Our target was a peptidyl-prolyl cis-trans isomerase, an enzyme that speeds rotation about the peptide bond preceding proline.

Target sequence: MTTALFETEVGNINIEFFSDDAPNTVKNFTKLISDGFYDGLAFHRVIPGFMAQGGCPNTRDGASGIPGTGGPGYNIKCEINSNKHLKGSLSMAHAGKDTGGSQFFIVYEPQPHLDGVHTVFGKTDDMDVVLKLTNGSKILKATLK

The site centred on a largely hydrophobic pocket formed by the target's Phe50, Met51, Gln53, Ala93 and Phe105. Arg45 and Ile47 lay beside it, with loops carrying Ile66 and His94 nearby.

We began with a helical minibinder of 91 residues: GKSFMEELLERLKKKVPYVDPEELKKLLRKAFEEVKELPDSEEAKKKLYRKVKAVIKAYFSVFGEPTLKIAKEILREEFKKHEGLSLEELQ

This is the structural model for those sequences.
Amino acid sequence: MTTALFETEVGNINIEFFSDDAPNTVKNFTKLISDGFYDGLAFHRVIPGFMAQGGCPNTRDGASGIPGTGGPGYNIKCEINSNKHLKGSLSMAHAGKDTGGSQFFIVYEPQPHLDGVHTVFGKTDDMDVVLKLTNGSKILKATLK
Amino acid sequence: GKSFMEELLERLKKKVPYVDPEELKKLLRKAFEEVKELPDSEEAKKKLYRKVKAVIKAYFSVFGEPTLKIAKEILREEFKKHEGLSLEELQ
């Protein structure tokens, strides 16, 4: 089972992927990890009781774009599956069907209104660390295991 | 009367309780700054609209598609309502 480690300013977040349920989403995400795409990016939006969102390249120090408006230069299709948005779920952000790219979010509490709309492609059990994230918390390094 | 930004923020907050008006205002101000040096023209206002729309789409990228559609419609309605104003007046 492929996993990833996000070393953040507030601790380490281990991620397990649902490769069978969202194969292209996981392939894209793990390729971005391997390319160093997420290194130095921030969780630009953290809403207590809801989720922590990151993965926008405009959040890198020195970037000129507006935080939240960036991606990897391409879109991926949604891979809707039976996984629910539960505590620790890893899901793709998007601005409409099939517009996701690099931005993702980690769910703090069940969000059933997102089920069937956003691709759930993994999870983490490290919620004690995730709950420490604030707006601007940096991903220091992301690696595959 | 209320400005374009004030009306937009008020309507979005009313529809989506997770909206933080001060956070979203800061992001929208960045969109205005990106067109600040352009001559006040219809072309500059189109550029502003595209940038504001990008901010709205980004801000609503984790709330589900029905919510995103509502946010985009509110933006379209408010921008149309204020289409006769200058760049400065839209702030």

Every structure here, and every gain, loss or lack of change, was computed rather than measured. Each variant was built on and compared with the best design so far, which we call the template.

## Lys30Met + Ala58Gly

Lys30Met + Ala58Gly was predicted to be helpful. In the binder's second helix, Met30 kept lysine's contact with the target's Ile66 and also reached Pro67. In the third, Gly58 largely withdrew from the target's Gly68 and Thr69, while the binder's Ala54 met Thr69. A greasier side chain and a smaller one may have let the helices settle closer, though neither was tested alone. This variant became the template.

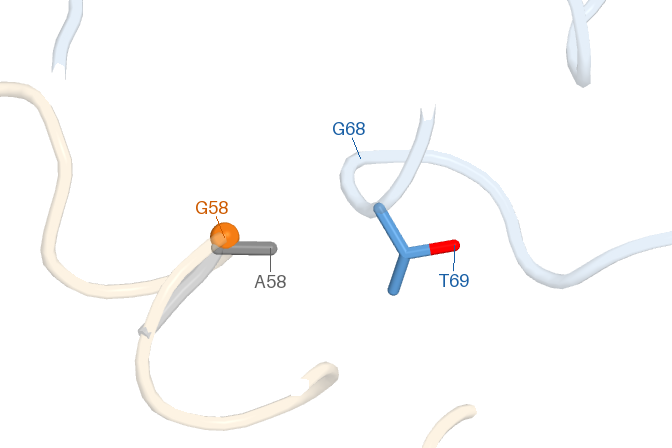
Ala58Gly near the target's Gly68 and Thr69, with the old side chain in gray, the new in orange and target residues in blue. Throughout, dashed lines are the polar contacts of just the one model drawn; the text goes by what most predictions agree on, which may be fewer bonds.

## Val62Ile

Val62Ile was predicted to be very harmful. Valine, on a binder loop, had filled the target's pocket, whereas isoleucine lost touch with Gln53 and Ala93. The neighbouring binder residue, Ser61, lost its hydrogen bond to Gln53 and rearranged its bonding to His94. The pocket probably had little room for an extra carbon.

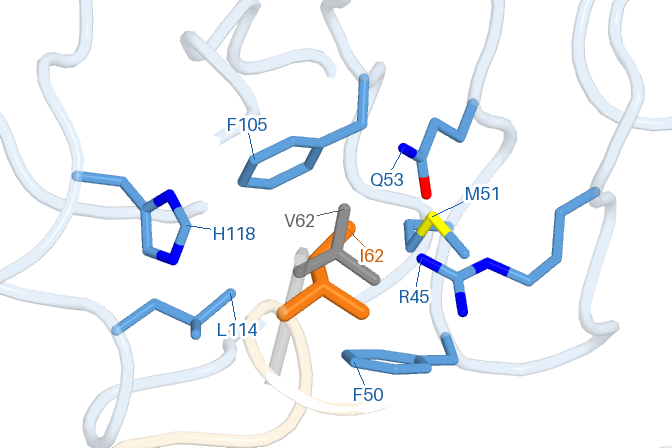
Val62Ile among the target's Phe50, Met51, Gln53 and Phe105.

## Phe63Lys

At the next loop position, Phe63Lys was predicted to be harmful. Phenylalanine had rested against the target's Arg45 and Phe50, but lysine only grazed His113, Leu114 and His118. The binder's Tyr18 gained a backbone hydrogen bond to Arg45, yet a positive charge likely sat poorly beside that arginine.

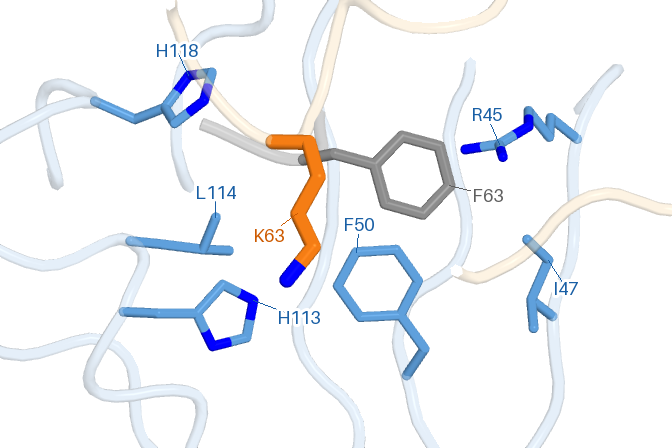
Phe63Lys with the target's Arg45, Phe50, His113 and Leu114.

## Tyr59Asp + Leu68Val

The prediction for Tyr59Asp + Leu68Val was harmful. In the binder's third helix, Asp59 kept the backbone hydrogen bond to the target's Arg45 and replaced tyrosine's packing with a salt bridge. Val68, in the fourth, still touched the target's Ala95, but the binder's Val62 lost Ala93. Perhaps the charge pair could not repay the lost bulk.

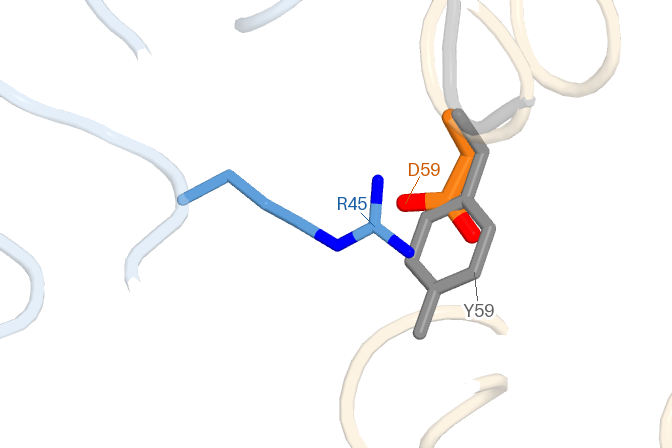
Tyr59Asp beside the target's Arg45.

## Val55Gln + Val62Ile

Val55Gln + Val62Ile was predicted to be severely harmful. The binder's Val55, in the third helix, had leaned against the target's Ile66, and Val62 had occupied the pocket. The variant could not be placed reliably, so its contacts were unknown. Ile62 had already been damaging alone, leaving glutamine's share unclear.

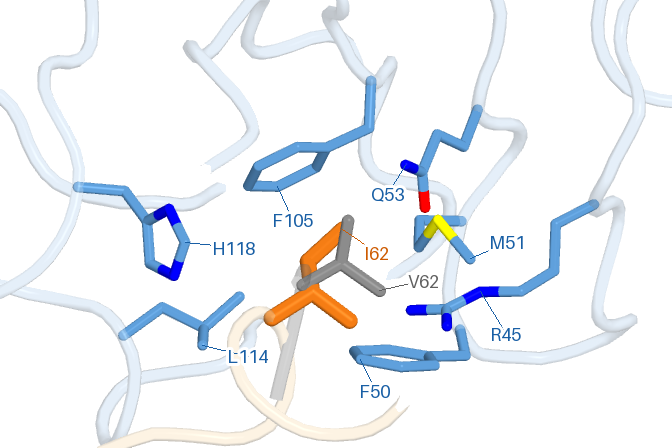
Val62Ile with the target's Phe50, Met51 and Phe105.

## Phe60Tyr

Phe60Tyr was predicted to be harmless, but no improvement. Phenylalanine, in the binder's third helix, had only brushed the target's Arg45, and tyrosine made no lasting contact. Elsewhere, the binder's Glu23 and Tyr59 gained polar contacts with Arg45 while its Leu27 lost Ile66, shifts that may have cancelled out.

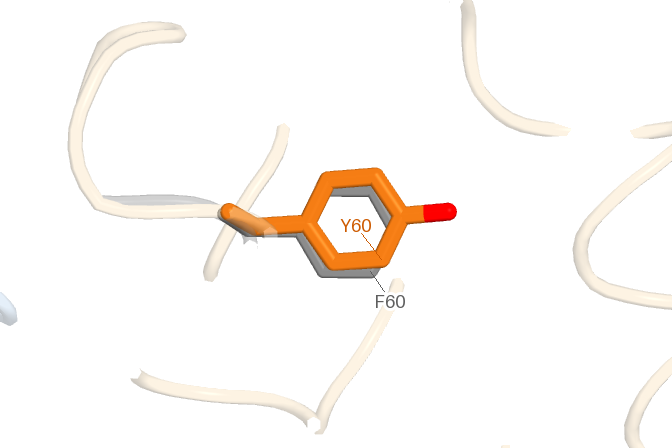
Phe60Tyr, with no target residue close enough to draw.

## Phe63Asp

Phe63Asp was predicted to be helpful. Aspartate kept the binder loop against the target's Phe50 and formed a salt bridge with Arg45, where the ring had merely packed. The binder's Tyr18 gained its backbone bond to Arg45, but it had done so with Lys63 too, making complementary charge the likelier explanation. We carried this variant forward as the template.

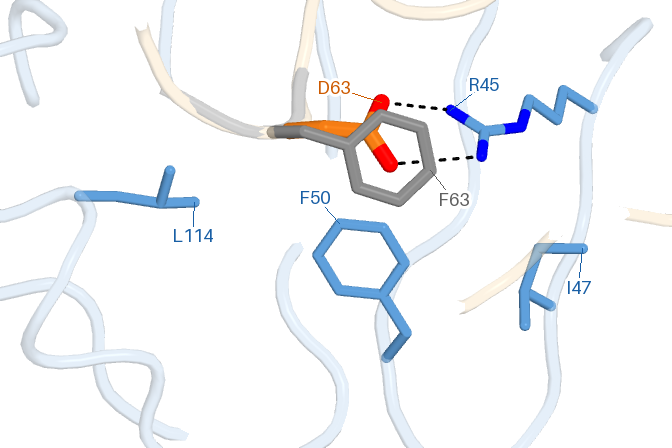
Phe63Asp beside the target's Arg45 and Phe50.

## Pro39Leu

Pro39Leu came out as harmless in the prediction, and the template stayed. Neither residue at this binder loop position made steady contact with the target, so leucine presumably had nothing to grip.

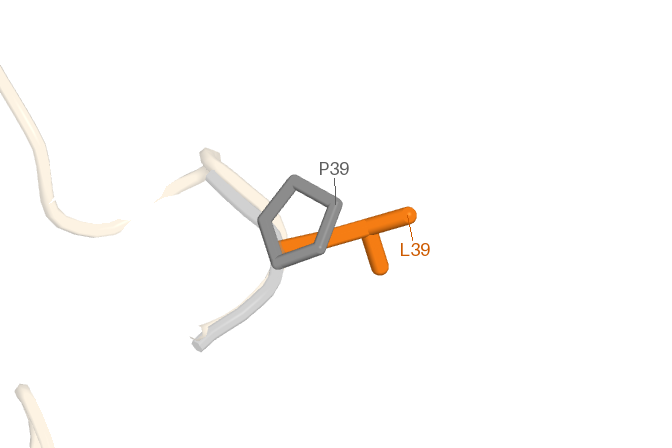
Pro39Leu, with no target residue within drawing range.

## Glu34Gln + Leu38Glu

Together, Glu34Gln + Leu38Glu were predicted to be harmless. In the binder's second helix, Gln34 stayed against the target's Ile66 and added a hydrogen bond to the backbone of Ser64, while loop residue 38 remained out of contact. An exposed hydrogen bond competes with water, which may be why nothing was gained.

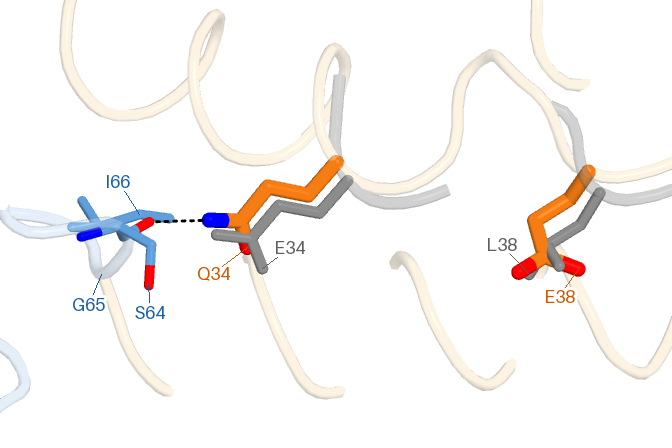
Glu34Gln + Leu38Glu, with the target's Ser64, Gly65 and Ile66.

## Glu65Asp

Glu65Asp was predicted to make no real difference. Glutamate, in the binder's fourth helix, had skimmed the target's Lys97 and Val117, and aspartate skimmed His94 and Val117. Such faint contacts probably contributed little at either length.

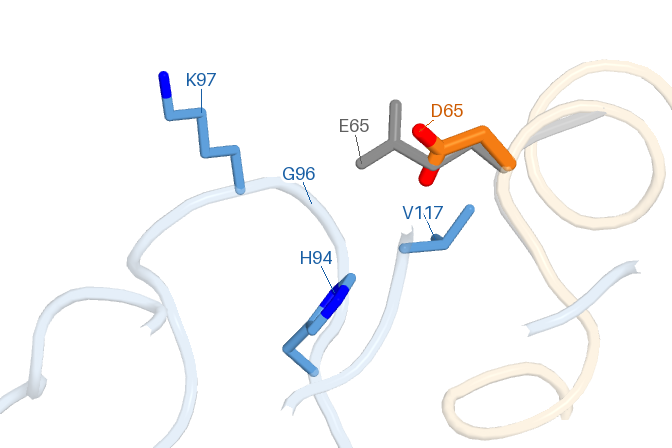
Glu65Asp near the target's His94, Lys97 and Val117.

## Tyr18Trp

For Tyr18Trp, the predicted effect was harmful. From a binder loop, tyrosine had covered the target's Ile47 and Phe50 and hydrogen-bonded to Arg45 through its backbone. Tryptophan retained only Phe50, suggesting that the larger ring could not sit the same way.

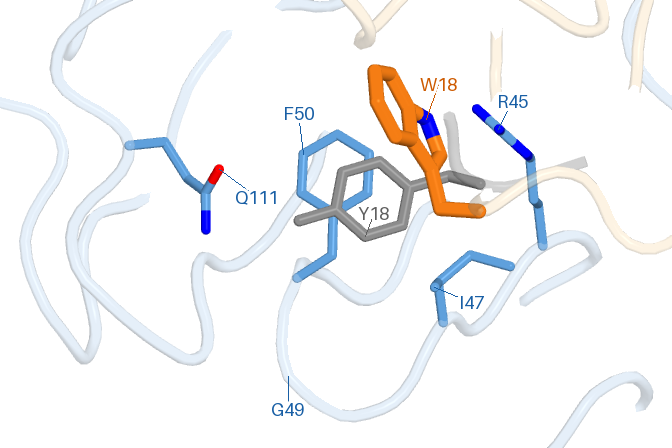
Tyr18Trp with the target's Arg45, Ile47 and Phe50.

## Lys57Arg + Leu87Pro

Lys57Arg + Leu87Pro was predicted to be harmless, without any advantage. Arginine, in the binder's third helix, lay against the target's Ala95 as lysine had, fitting their similar length and charge. Loop residue 87 had no stable target contact before or after.

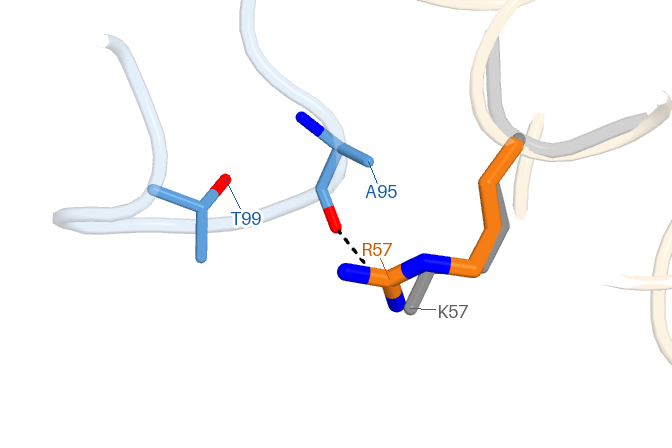
Lys57Arg near the target's Ala95 and Thr99.

## Met30Glu + Asp63Phe

Met30Glu + Asp63Phe was predicted to be strongly harmful. The binder's Glu30 kept the target's Ile66 but lost Pro67. Phe63 touched Ile47 and Phe50, but the salt bridge to Arg45 vanished, along with the backbone bond from the binder's Tyr18. Undoing the earlier aspartate gain likely explained part of this, and a charge against a hydrophobic loop may have added to it.

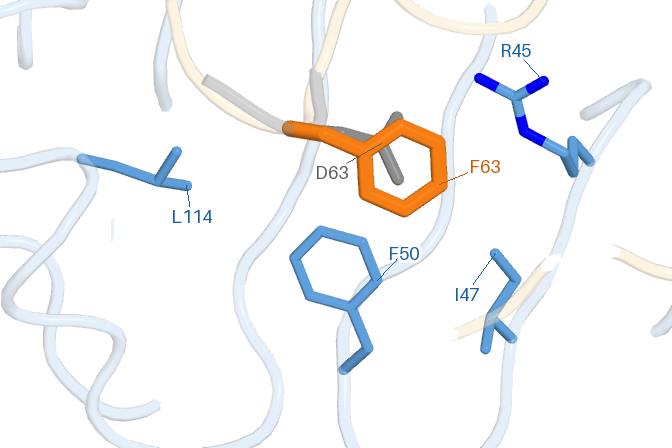
Asp63Phe beside the target's Arg45, Ile47 and Phe50.

## Leu27Met + Glu65Thr

The calculation found Leu27Met + Glu65Thr harmless, leaving the template unchanged. In the binder's second helix, Met27 held the target's Ile66 but gave up leucine's contact with Pro67, while Thr65 only brushed Val117. Keeping a hydrophobic group against Ile66 was apparently enough.

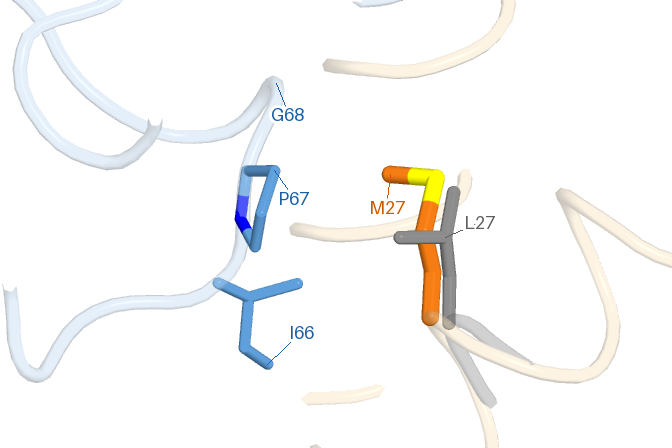
Leu27Met by the target's Ile66, Pro67 and Gly68.

## Lys57Arg

On its own, Lys57Arg was predicted to be harmless. The binder's arginine kept the contact with the target's Ala95 and this time also hydrogen-bonded to its backbone. As at position 34, an extra bond brought no evident benefit.

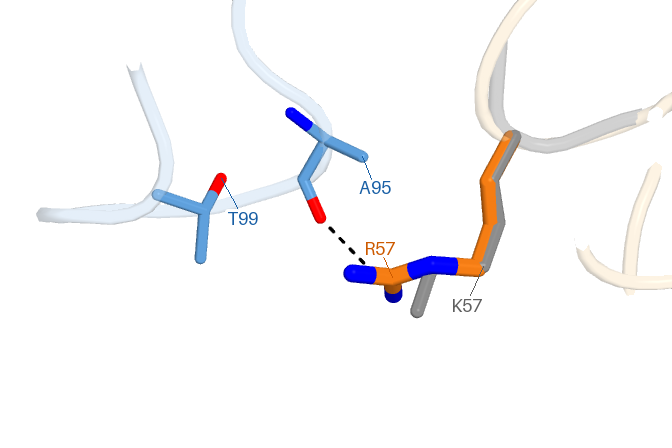
Lys57Arg with the target's Ala95 and Thr99.

## Lys57Val + Val62Ile

Lys57Val + Val62Ile was predicted to be highly harmful. The binder's Val57 still touched the target's Ala95, and Ile62 kept all of valine's pocket partners, although the binder's Ser61 lost its packing against His94. These contacts hardly explained so large a drop. Ile62 was the main suspect given its earlier results, perhaps through strain in the pocket.

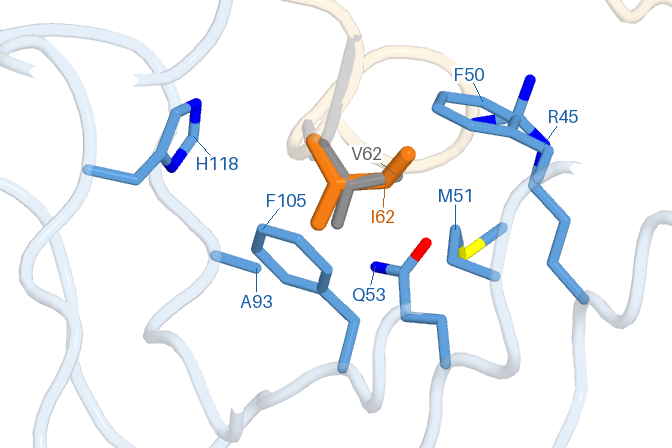
Val62Ile among the target's Phe50, Met51, Gln53, Ala93 and Phe105.

## Met30Trp + Val55Ala

Met30Trp + Val55Ala was predicted to be very harmful. The binder's Trp30 kept the target's Ile66 but exchanged Pro67 for Gly65, while Ala55 scarcely reached the Ile66 that valine had pressed against. Either substitution, or both, could have loosened the hold on this loop.

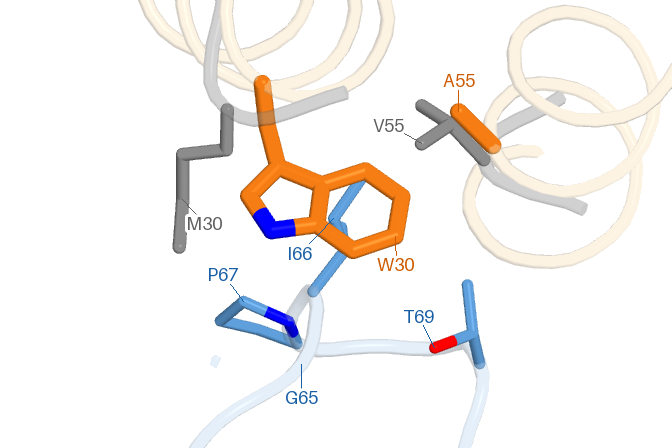
Met30Trp + Val55Ala around the target's Gly65, Ile66, Pro67 and Thr69.

## What this target wants

The best design carried Lys30Met + Ala58Gly + Phe63Asp. It was predicted to be far better than the start, with a confidently modelled interface.

Final sequence: GKSFMEELLERLKKKVPYVDPEELKKLLRMAFEEVKELPDSEEAKKKLYRKVKAVIKGYFSVDGEPTLKIAKEILREEFKKHEGLSLEELQ

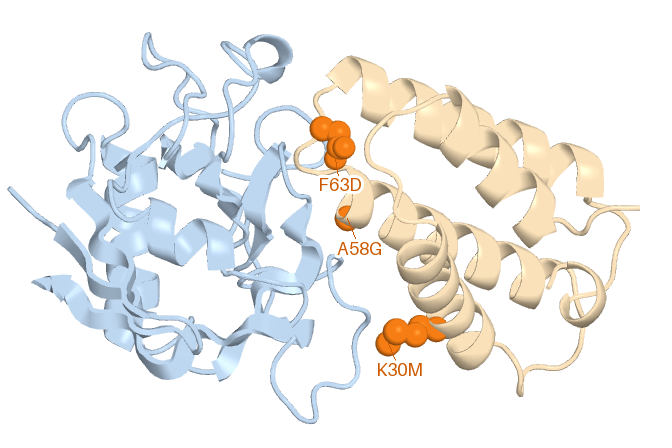
The final complex, with the target in pale blue, the binder in pale orange and side chains that differ from the start as orange spheres.

The predictions favored a compact valine at binder position 62 for the pocket, with Ser61 bonding to the target's Gln53 and His94. Every variant carrying Ile62 fared far worse.

Around the target's Arg45, they favored aspartate at binder position 63 over phenylalanine, and disfavored lysine. Tyrosine was preferred to tryptophan at 18. Tyr59 seemed worth keeping too, since a salt bridge from that position, tested alongside Leu68Val, accompanied a loss.

Against the target's Ile66 and Pro67, they favored medium-sized hydrophobic side chains: the binder's Leu27 or Met27, Met30 and Val55, with Gly58 nearby. Variants with glutamate or tryptophan at 30, or glutamine or alanine at 55, did badly, although always with a second substitution. Conservative changes at binder positions 34, 57, 60 and 65 were tolerated, as were changes away from the interface, but none was predicted to improve binding.